# Fitting a minibinder to a Xanthomonadaceae secreted protein

A tryptophan stood out on the target, a secreted protein from Xanthomonadaceae. It lay on a strand close to a phenylalanine, in a site that also took in helical residues and loops rich in serine and threonine.

Target sequence: MLTNRLGWISGCGLALALSACGSEAAPEKEDAVKAVERFYTEQGRQATSQRTWRFEVKDASGLEIDCTKLPNGDQDCRVSGNIQGLGSIGGQPTTPKTKEMRLKMTMKFRPASEGWELVDATDNGTSAG

Starting 64-residue minibinder: MLKLFEIFQLPYTKELEKLKLERKEDIIDYLQKQGIFLNEEEVKYAEVKIDKSKKTIEIHLYKN

Folding the sequences together gives this model.
Amino acid sequence: MLTNRLGWISGCGLALALSACGSEAAPEKEDAVKAVERFYTEQGRQATSQRTWRFEVKDASGLEIDCTKLPNGDQDCRVSGNIQGLGSIGGQPTTPKTKEMRLKMTMKFRPASEGWELVDATDNGTSAG
Amino acid sequence: MLKLFEIFQLPYTKELEKLKLERKEDIIDYLQKQGIFLNEEEVKYAEVKIDKSKKTIEIHLYKN
């Protein structure tokens, strides 16, 4: 019977080797960084009406994530700490240097086939500078 | 002579009712809290215009 090999091949072939070995019990800092970049990129695109607006996290060494698993498998995460961010339009930075933000956010993540999907984000008192 | 050089459109929220975004410094701080970074020294004047029909605000920045 070879049906169990299809499960292993599927996990190794499409999801890369990392998905079988790199599946995470909870969102980690890298997941938070991606979510923060997505959140501010979307907000900036709306605010500037520029589809090429992008927000990047250039330094997240001071960022922390602390998650609580919910009964439905979602994760409520506190995302907090200092980052250095950079906004750009068409690849052109809007400031000469990165800017510091002190994040204070709650983010809800849902399991997905490749990692975690951000399903909600709330700002609880983020500051800049 | 002041020249309009940036316009930002942001959603109107209940939080804005409490912030009284009238001073340039407060308006710039609000933009930066939204991840919109800008060179503050270039901004000489700023104002907020509310569009209640779209539930948005427009922030207009002026420089010399």
């Amino acid at each position: 019977m070879l049906t169990n090999r299809l499960g292993w091949i599927s996990g190794c072939g499409l999801a890369l080797a990392l998905s079988a070995c790199g599946s995470e019990a909870a969102p980690e800092k890298e997941d938070a960084v991606k979510a923060v970049e997505r959140f501010y990129t979307e907000q900036g695109r709306q605010a500037t009406s520029q589809r090429t607006w992008r927000f990047e996290v250039k330094d997240a060494s001071g960022l922390e994530i602390d998650c609580t698993k919910l009964p439905n498998g979602d994760q409520d995460c506190r995302v907090s700490g200092n980052i250095q961010g950079l906004g750009s339009i068409g690849g052109q930075p809007t400031t000469p240097k990165t800017k510091e933000m002190r994040l204070k956010m709650t983010m809800k993540f849902r399991p997905a086939s490749e990692g975690w999907e951000l399903v909600d984000a709330t700002d609880n008192g983020t500051s800049a500078g | 002579m002041l020249k309009l050089f940036e316009i930002f459109q942001l959603p109107y929220t209940k939080e804005l009712e409490k912030l009284k975004l009238e001073r340039k410094e407060d308006i710039i701080d609000y933009l930066q809290k939204q991840g919109i970074f800008l060179n503050e020294e270039e901004v000489k004047y700023a104002e907020v215009k509310i569009d209640k029909s779209k539930k948005t605000i427009e922030i207009h920045l002026y420089k010399n």

Every structure and outcome here was computed by prediction, and none was measured in an experiment. Each mutant was built from and compared with the parent sequence, meaning the best binder design up to that point.

## 1. Phe37Lys

Phe37Lys made predicted binding far weaker. From a binder loop, Phe37 had nestled against the target's Phe55, Gly85, Lys99 and Met101, its backbone hydrogen-bonding to Thr94. The mutant could not be placed reliably, perhaps because a charged, flexible chain suited this largely nonpolar patch poorly.

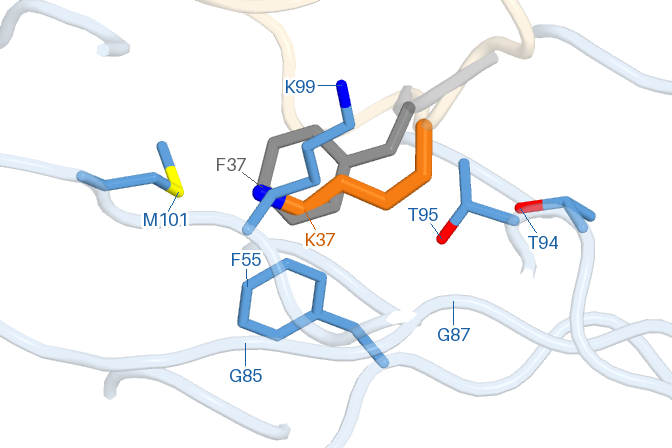
Phe37Lys overlaid on the parent's pose near target Phe55, Lys99 and Met101, with the old side chain gray, the new one orange and target residues blue. Throughout, dashed lines are the polar contacts of just the one model drawn; the text counts only contacts that most of the models share.

## 2. Gln9Trp

Gln9Trp seemed to hurt modelled binding badly. Gln9, on the binder's first strand, had shared a backbone-to-backbone hydrogen bond with target Ala47. No convincing complex emerged with tryptophan, whose bulk may have obstructed that close approach.

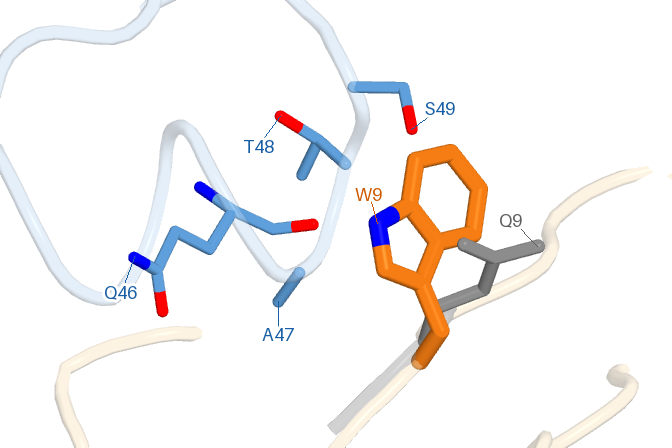
Gln9Trp overlaid on the parent's pose, beside target Gln46, Ala47 and Thr48.

## 3. Phe37Tyr

The Phe37Tyr replacement severely compromised predicted affinity. Tyrosine added only a hydroxyl to the ring that had lain against target Phe55 and Met101, yet the binder's position became uncertain. The patch may have lacked room or a partner for that polar group.

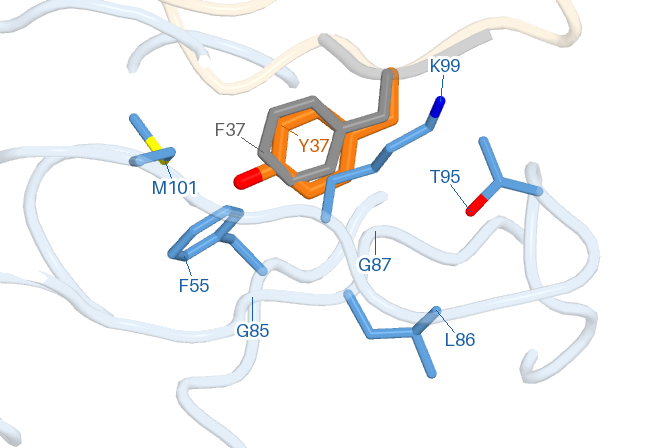
Phe37Tyr among target Phe55, Gly85, Lys99 and Met101.

## 4. Gln9Arg

The Gln9Arg mutant's computed affinity increased, and it became the parent sequence. Arginine kept the same backbone hydrogen bond with target Ala47, so the contacts did not explain the gain.

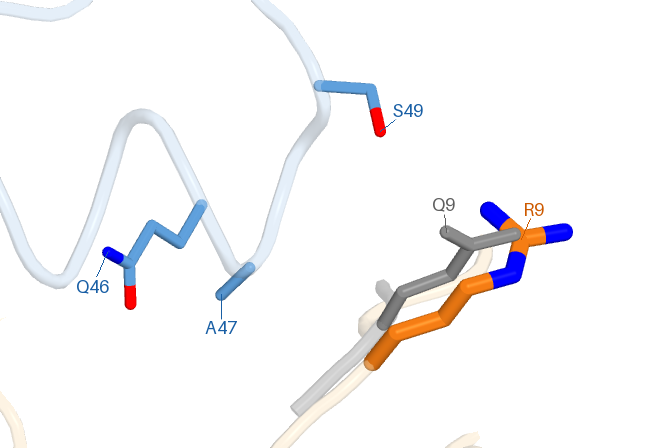
Gln9Arg beside target Gln46, Ala47 and Ser49.

## 5. Asp29Lys

With Asp29Lys, predicted binding got worse. Asp29, on the binder's second helix, had made no lasting contact with the target, and lysine only grazed target Ala128. That left the decline without a clear cause.

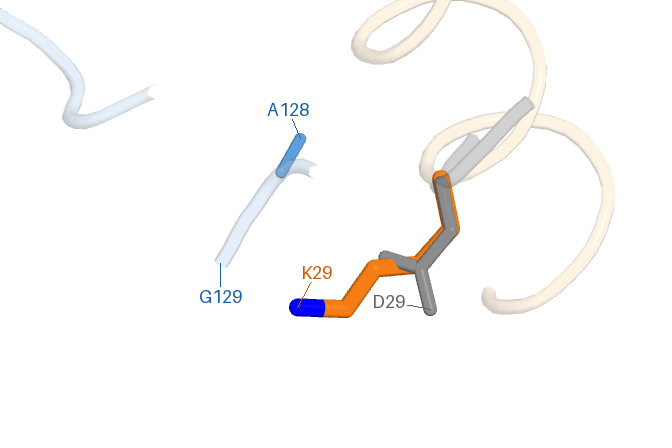
Asp29Lys near target Ala128 and Gly129.

## 6. Gln34Phe

The next replacement was Gln34Phe, and the predicted outcome was a decline. Gln34, also on the second helix, had hydrogen-bonded to target Gln43 through both backbone and side chain. Phenylalanine leaned on Gln43 instead, while binder Ile36 settled against target Trp53. Here the new packing apparently did not repay the lost bonds.

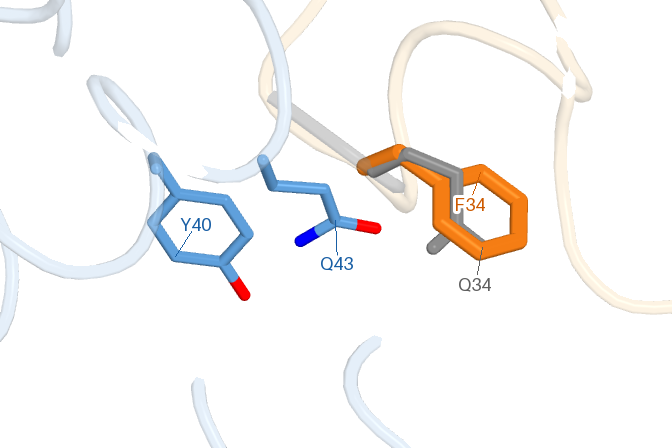
Gln34Phe beside target Tyr40 and Gln43.

## 7. Leu38Asp

Leu38Asp made modelled binding much weaker. This binder loop leucine had only brushed target Thr94, Thr95 and Lys99, yet the mutant had no dependable docking position. Aspartate may have disturbed the loop that presented Phe37.

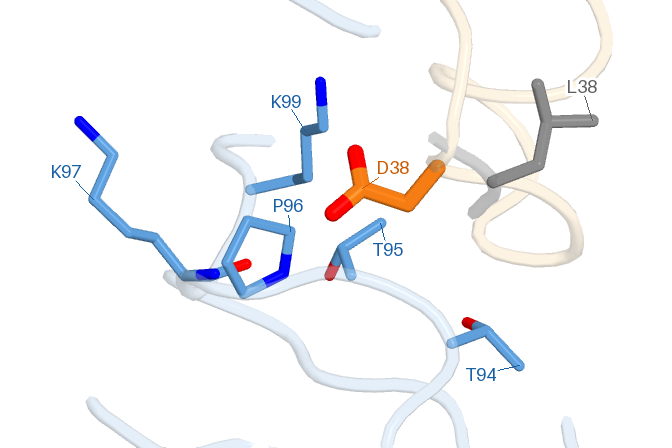
Leu38Asp overlaid on the parent's pose, near target Thr94, Thr95 and Lys99.

## 8. Asn39Tyr

Asn39Tyr appeared to hurt binding in the prediction. Asn39, in the same loop, had skimmed target Thr94 and Thr95, whereas tyrosine rested against Thr95 and Pro96. Closer contact thus accompanied a poorer design, for no evident reason.

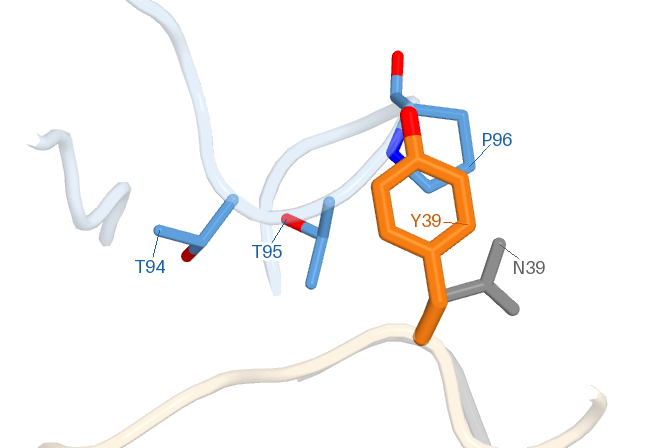
Asn39Tyr beside target Thr94, Thr95 and Pro96.

## 9. Arg23Lys and Gln34Glu

Together, Arg23Lys and Gln34Glu sharply compromised expected affinity, leaving no trustworthy complex. Binder loop residue Arg23 had lacked steady target contacts, while Gln34 had bonded to target Gln43. Glutamate's loss of a side-chain hydrogen-bond donor may have mattered, but neither replacement was tested alone.

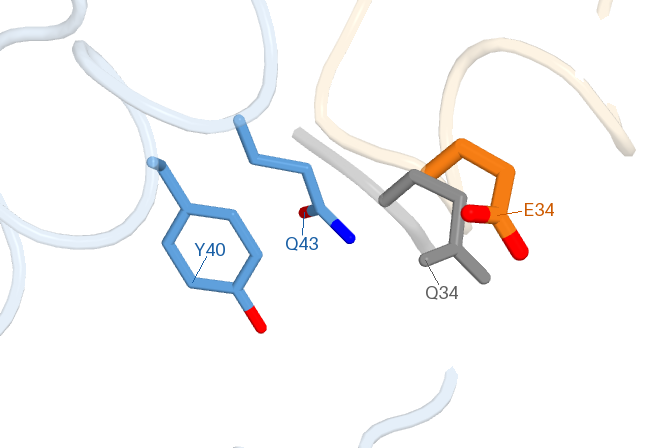
Gln34Glu near target Tyr40 and Gln43.

## 10. Phe37Ala

The Phe37Ala mutant's predicted affinity decreased steeply, and its placement was unresolved. In the parent sequence, the ring had reached target Phe55, Gly85, Leu86, Lys99 and Met101. Alanine was nonpolar too, but probably too small to cover that surface.

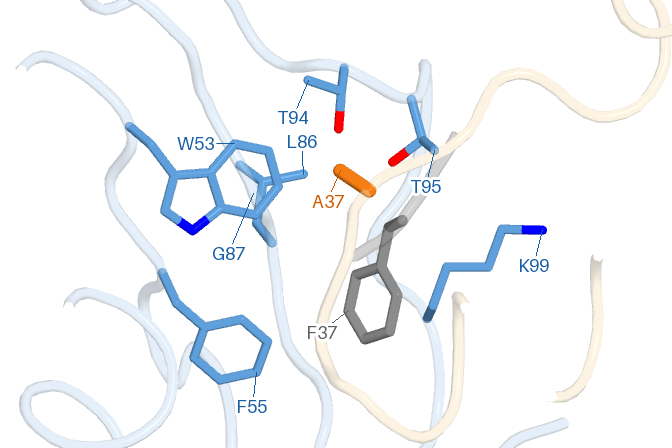
Phe37Ala overlaid on the parent's pose, near target Trp53, Phe55 and Leu86.

## 11. Phe37Lys and Tyr45Asp

When it came to Phe37Lys with Tyr45Asp, computed binding got far worse, with no credible fit. Tyr45, on the binder's second strand, had not steadily engaged the target. Phe37Lys had been very damaging alone, so any effect of Tyr45Asp was hidden.

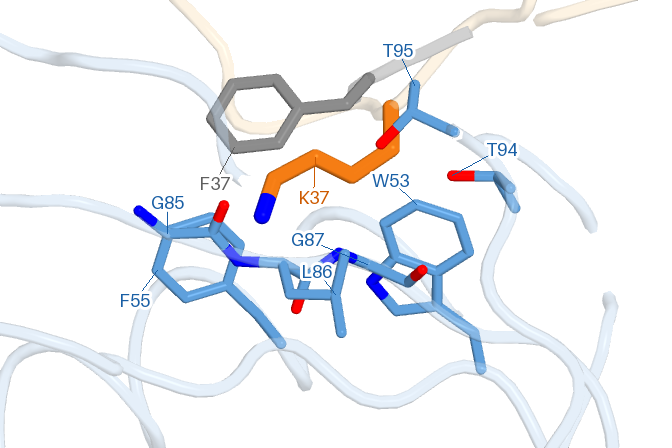
Phe37Lys overlaid on the parent's pose, by target Trp53, Phe55 and Gly85.

## 12. Gln34His and Phe37Lys

The binder received Gln34His and Phe37Lys, and the result was a large decline in predicted binding. The original residues had engaged target Gln43 and the Phe55 patch, respectively, but the mutant could not be positioned with confidence. Lysine alone could account for that, leaving histidine's effect unknown.

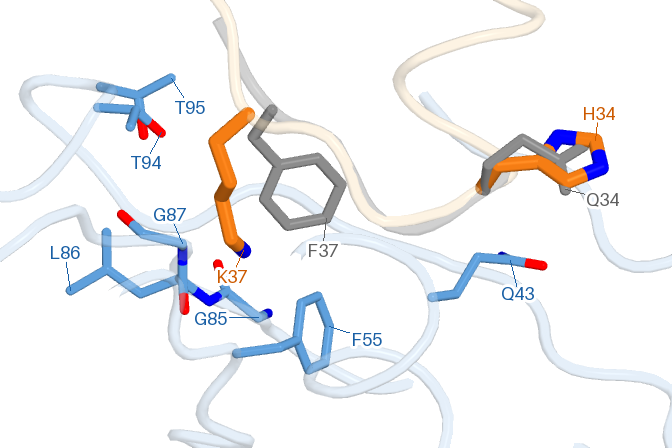
Gln34His and Phe37Lys overlaid on the parent's pose, near target Gln43, Phe55 and Leu86.

## 13. Phe8Ile

Phe8Ile made predicted binding stronger and joined Arg9 in the parent sequence. On the first strand, phenylalanine had lain against target Thr48, while isoleucine met Ala47. Farther away, binder Gln32 gained hydrogen bonds to the backbones of target Glu100 and Ala128, and packed against the latter. The smaller, strand-friendly side chain may have let the binder settle more snugly.

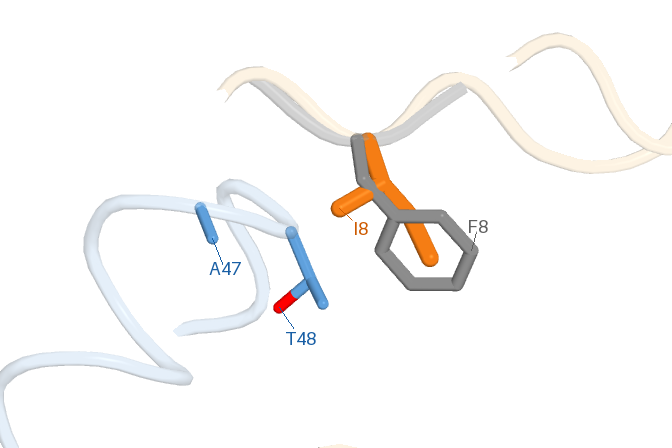
Phe8Ile beside target Ala47 and Thr48.

## 14. Leu4Pro and Phe37Glu

Leu4Pro with Phe37Glu seemed to hurt modelled binding greatly, and no reliable arrangement emerged. Binder Leu4 had made no consistent target contact, though proline could have disrupted its strand. Glutamate removed the ring facing target Phe55. This mutant could not separate those effects.

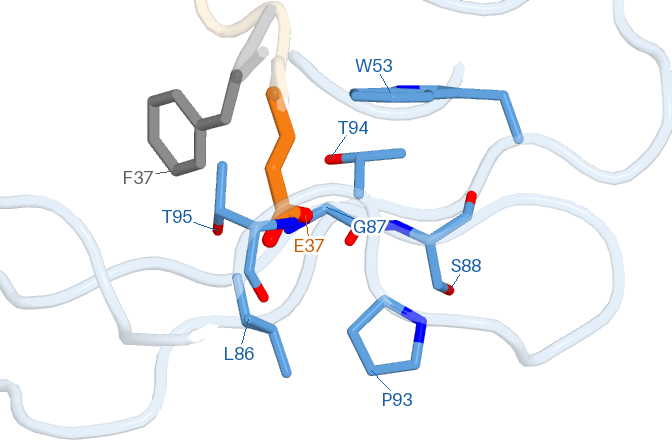
Phe37Glu overlaid on the parent's pose, near target Trp53, Leu86 and Thr94.

## 15. Phe37Glu

Phe37Glu alone heavily compromised computed affinity. The binder again lacked a well-defined position, so the damage did not require proline. A carboxylate was probably a poor substitute for a ring against target Phe55, Leu86 and Met101, even with Lys99 nearby.

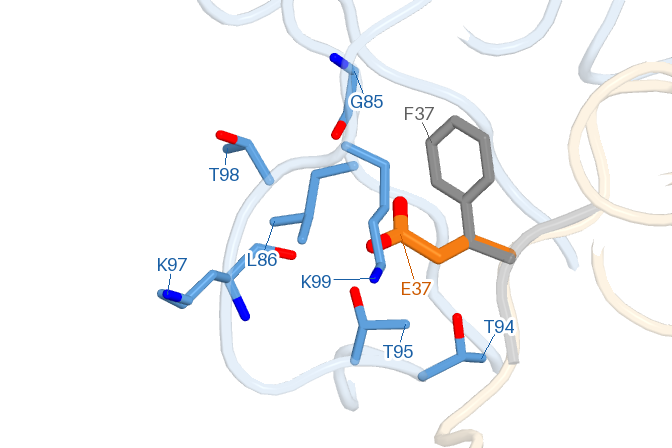
Phe37Glu overlaid on the parent's pose, by target Gly85, Leu86 and Lys99.

## 16. Asp29Lys and Gln34Phe

With Asp29Lys and Gln34Phe combined, predicted affinity increased, and both entered the parent sequence. Lys29 pressed against target Ala128, which aspartate had only grazed. Phe34 kept the backbone hydrogen bond to target Gln43 and added packing there, while binder Glu6 gained a hydrogen bond to target Gln50. In exchange, binder Leu10 loosened from target Ala47, and target Ala128 lost its bond from binder Gln32 and its packing with Lys33.

Each replacement had been unfavorable alone, before Phe8Ile. By now Gln34 had no side-chain bond to give up, perhaps making phenylalanine less costly. The gain could have reflected the pairing, the changed background or both.

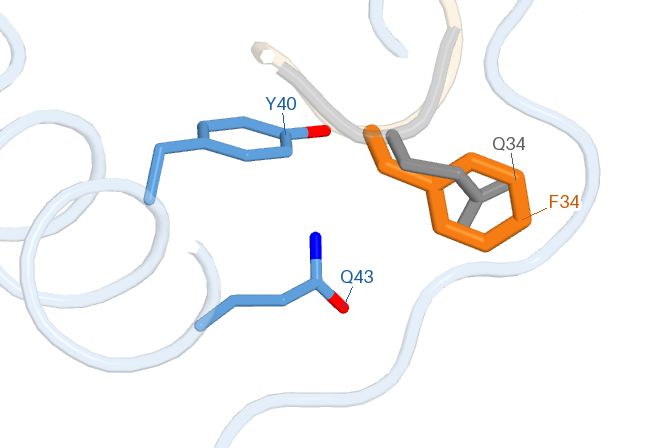
Gln34Phe alongside target Tyr40 and Gln43.

## 17. Leu10Phe

With Leu10Phe, expected binding got worse. On the binder's first strand, leucine had lightly touched target Ala47, and phenylalanine made fuller contact with it. The contacts alone did not account for the loss.

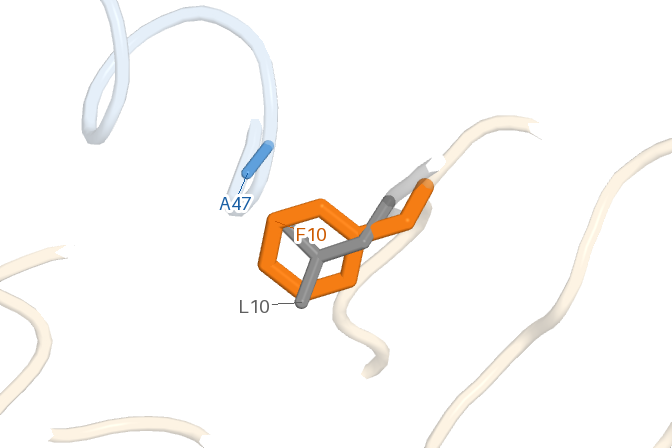
Leu10Phe beside target Ala47.

## The resulting design

Mutant 16 was the best overall, carrying Phe8Ile, Gln9Arg, Asp29Lys and Gln34Phe. It ranked far above the start, with a confidently predicted interface.

Final sequence: MLKLFEIIRLPYTKELEKLKLERKEDIIKYLQKFGIFLNEEEVKYAEVKIDKSKKTIEIHLYKN

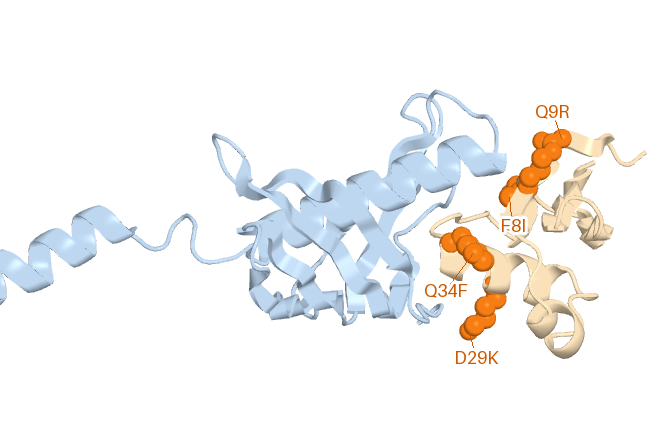
The whole final complex, with the target pale blue, the binder pale orange and side chains that differ from the start as orange spheres.

## What this target wanted from a binder

Above all, the predictions favored phenylalanine at binder position 37, against target Phe55, Gly85, Leu86, Lys99 and Met101. Lysine, glutamate, alanine and even tyrosine fared far worse. In the surrounding binder loop, Ile36 met target Trp53, leucine was preferred to aspartate at 38, and Asn39 paired backbones with target Thr94 while resting on Pro96.

On the binder's first strand, they favored compact, nonpolar Ile8 against target Ala47 and Thr48, and Arg9 with its backbone bonded to Ala47. Binder Glu6 supplied a polar link to target Gln50.

On the second helix, binder Gln32 bonded to the backbone of target Glu100, and binder Lys33 lay against target Ser127. Long Lys29 and aromatic Phe34, facing target Ala128 and Gln43, were favored only in the design that combined them with Ile8.

The predictions argued against replacing Phe37, putting aspartate next to it at 38, or adding aromatic bulk at binder positions 9, 10 and 39, even where a ring made more contact.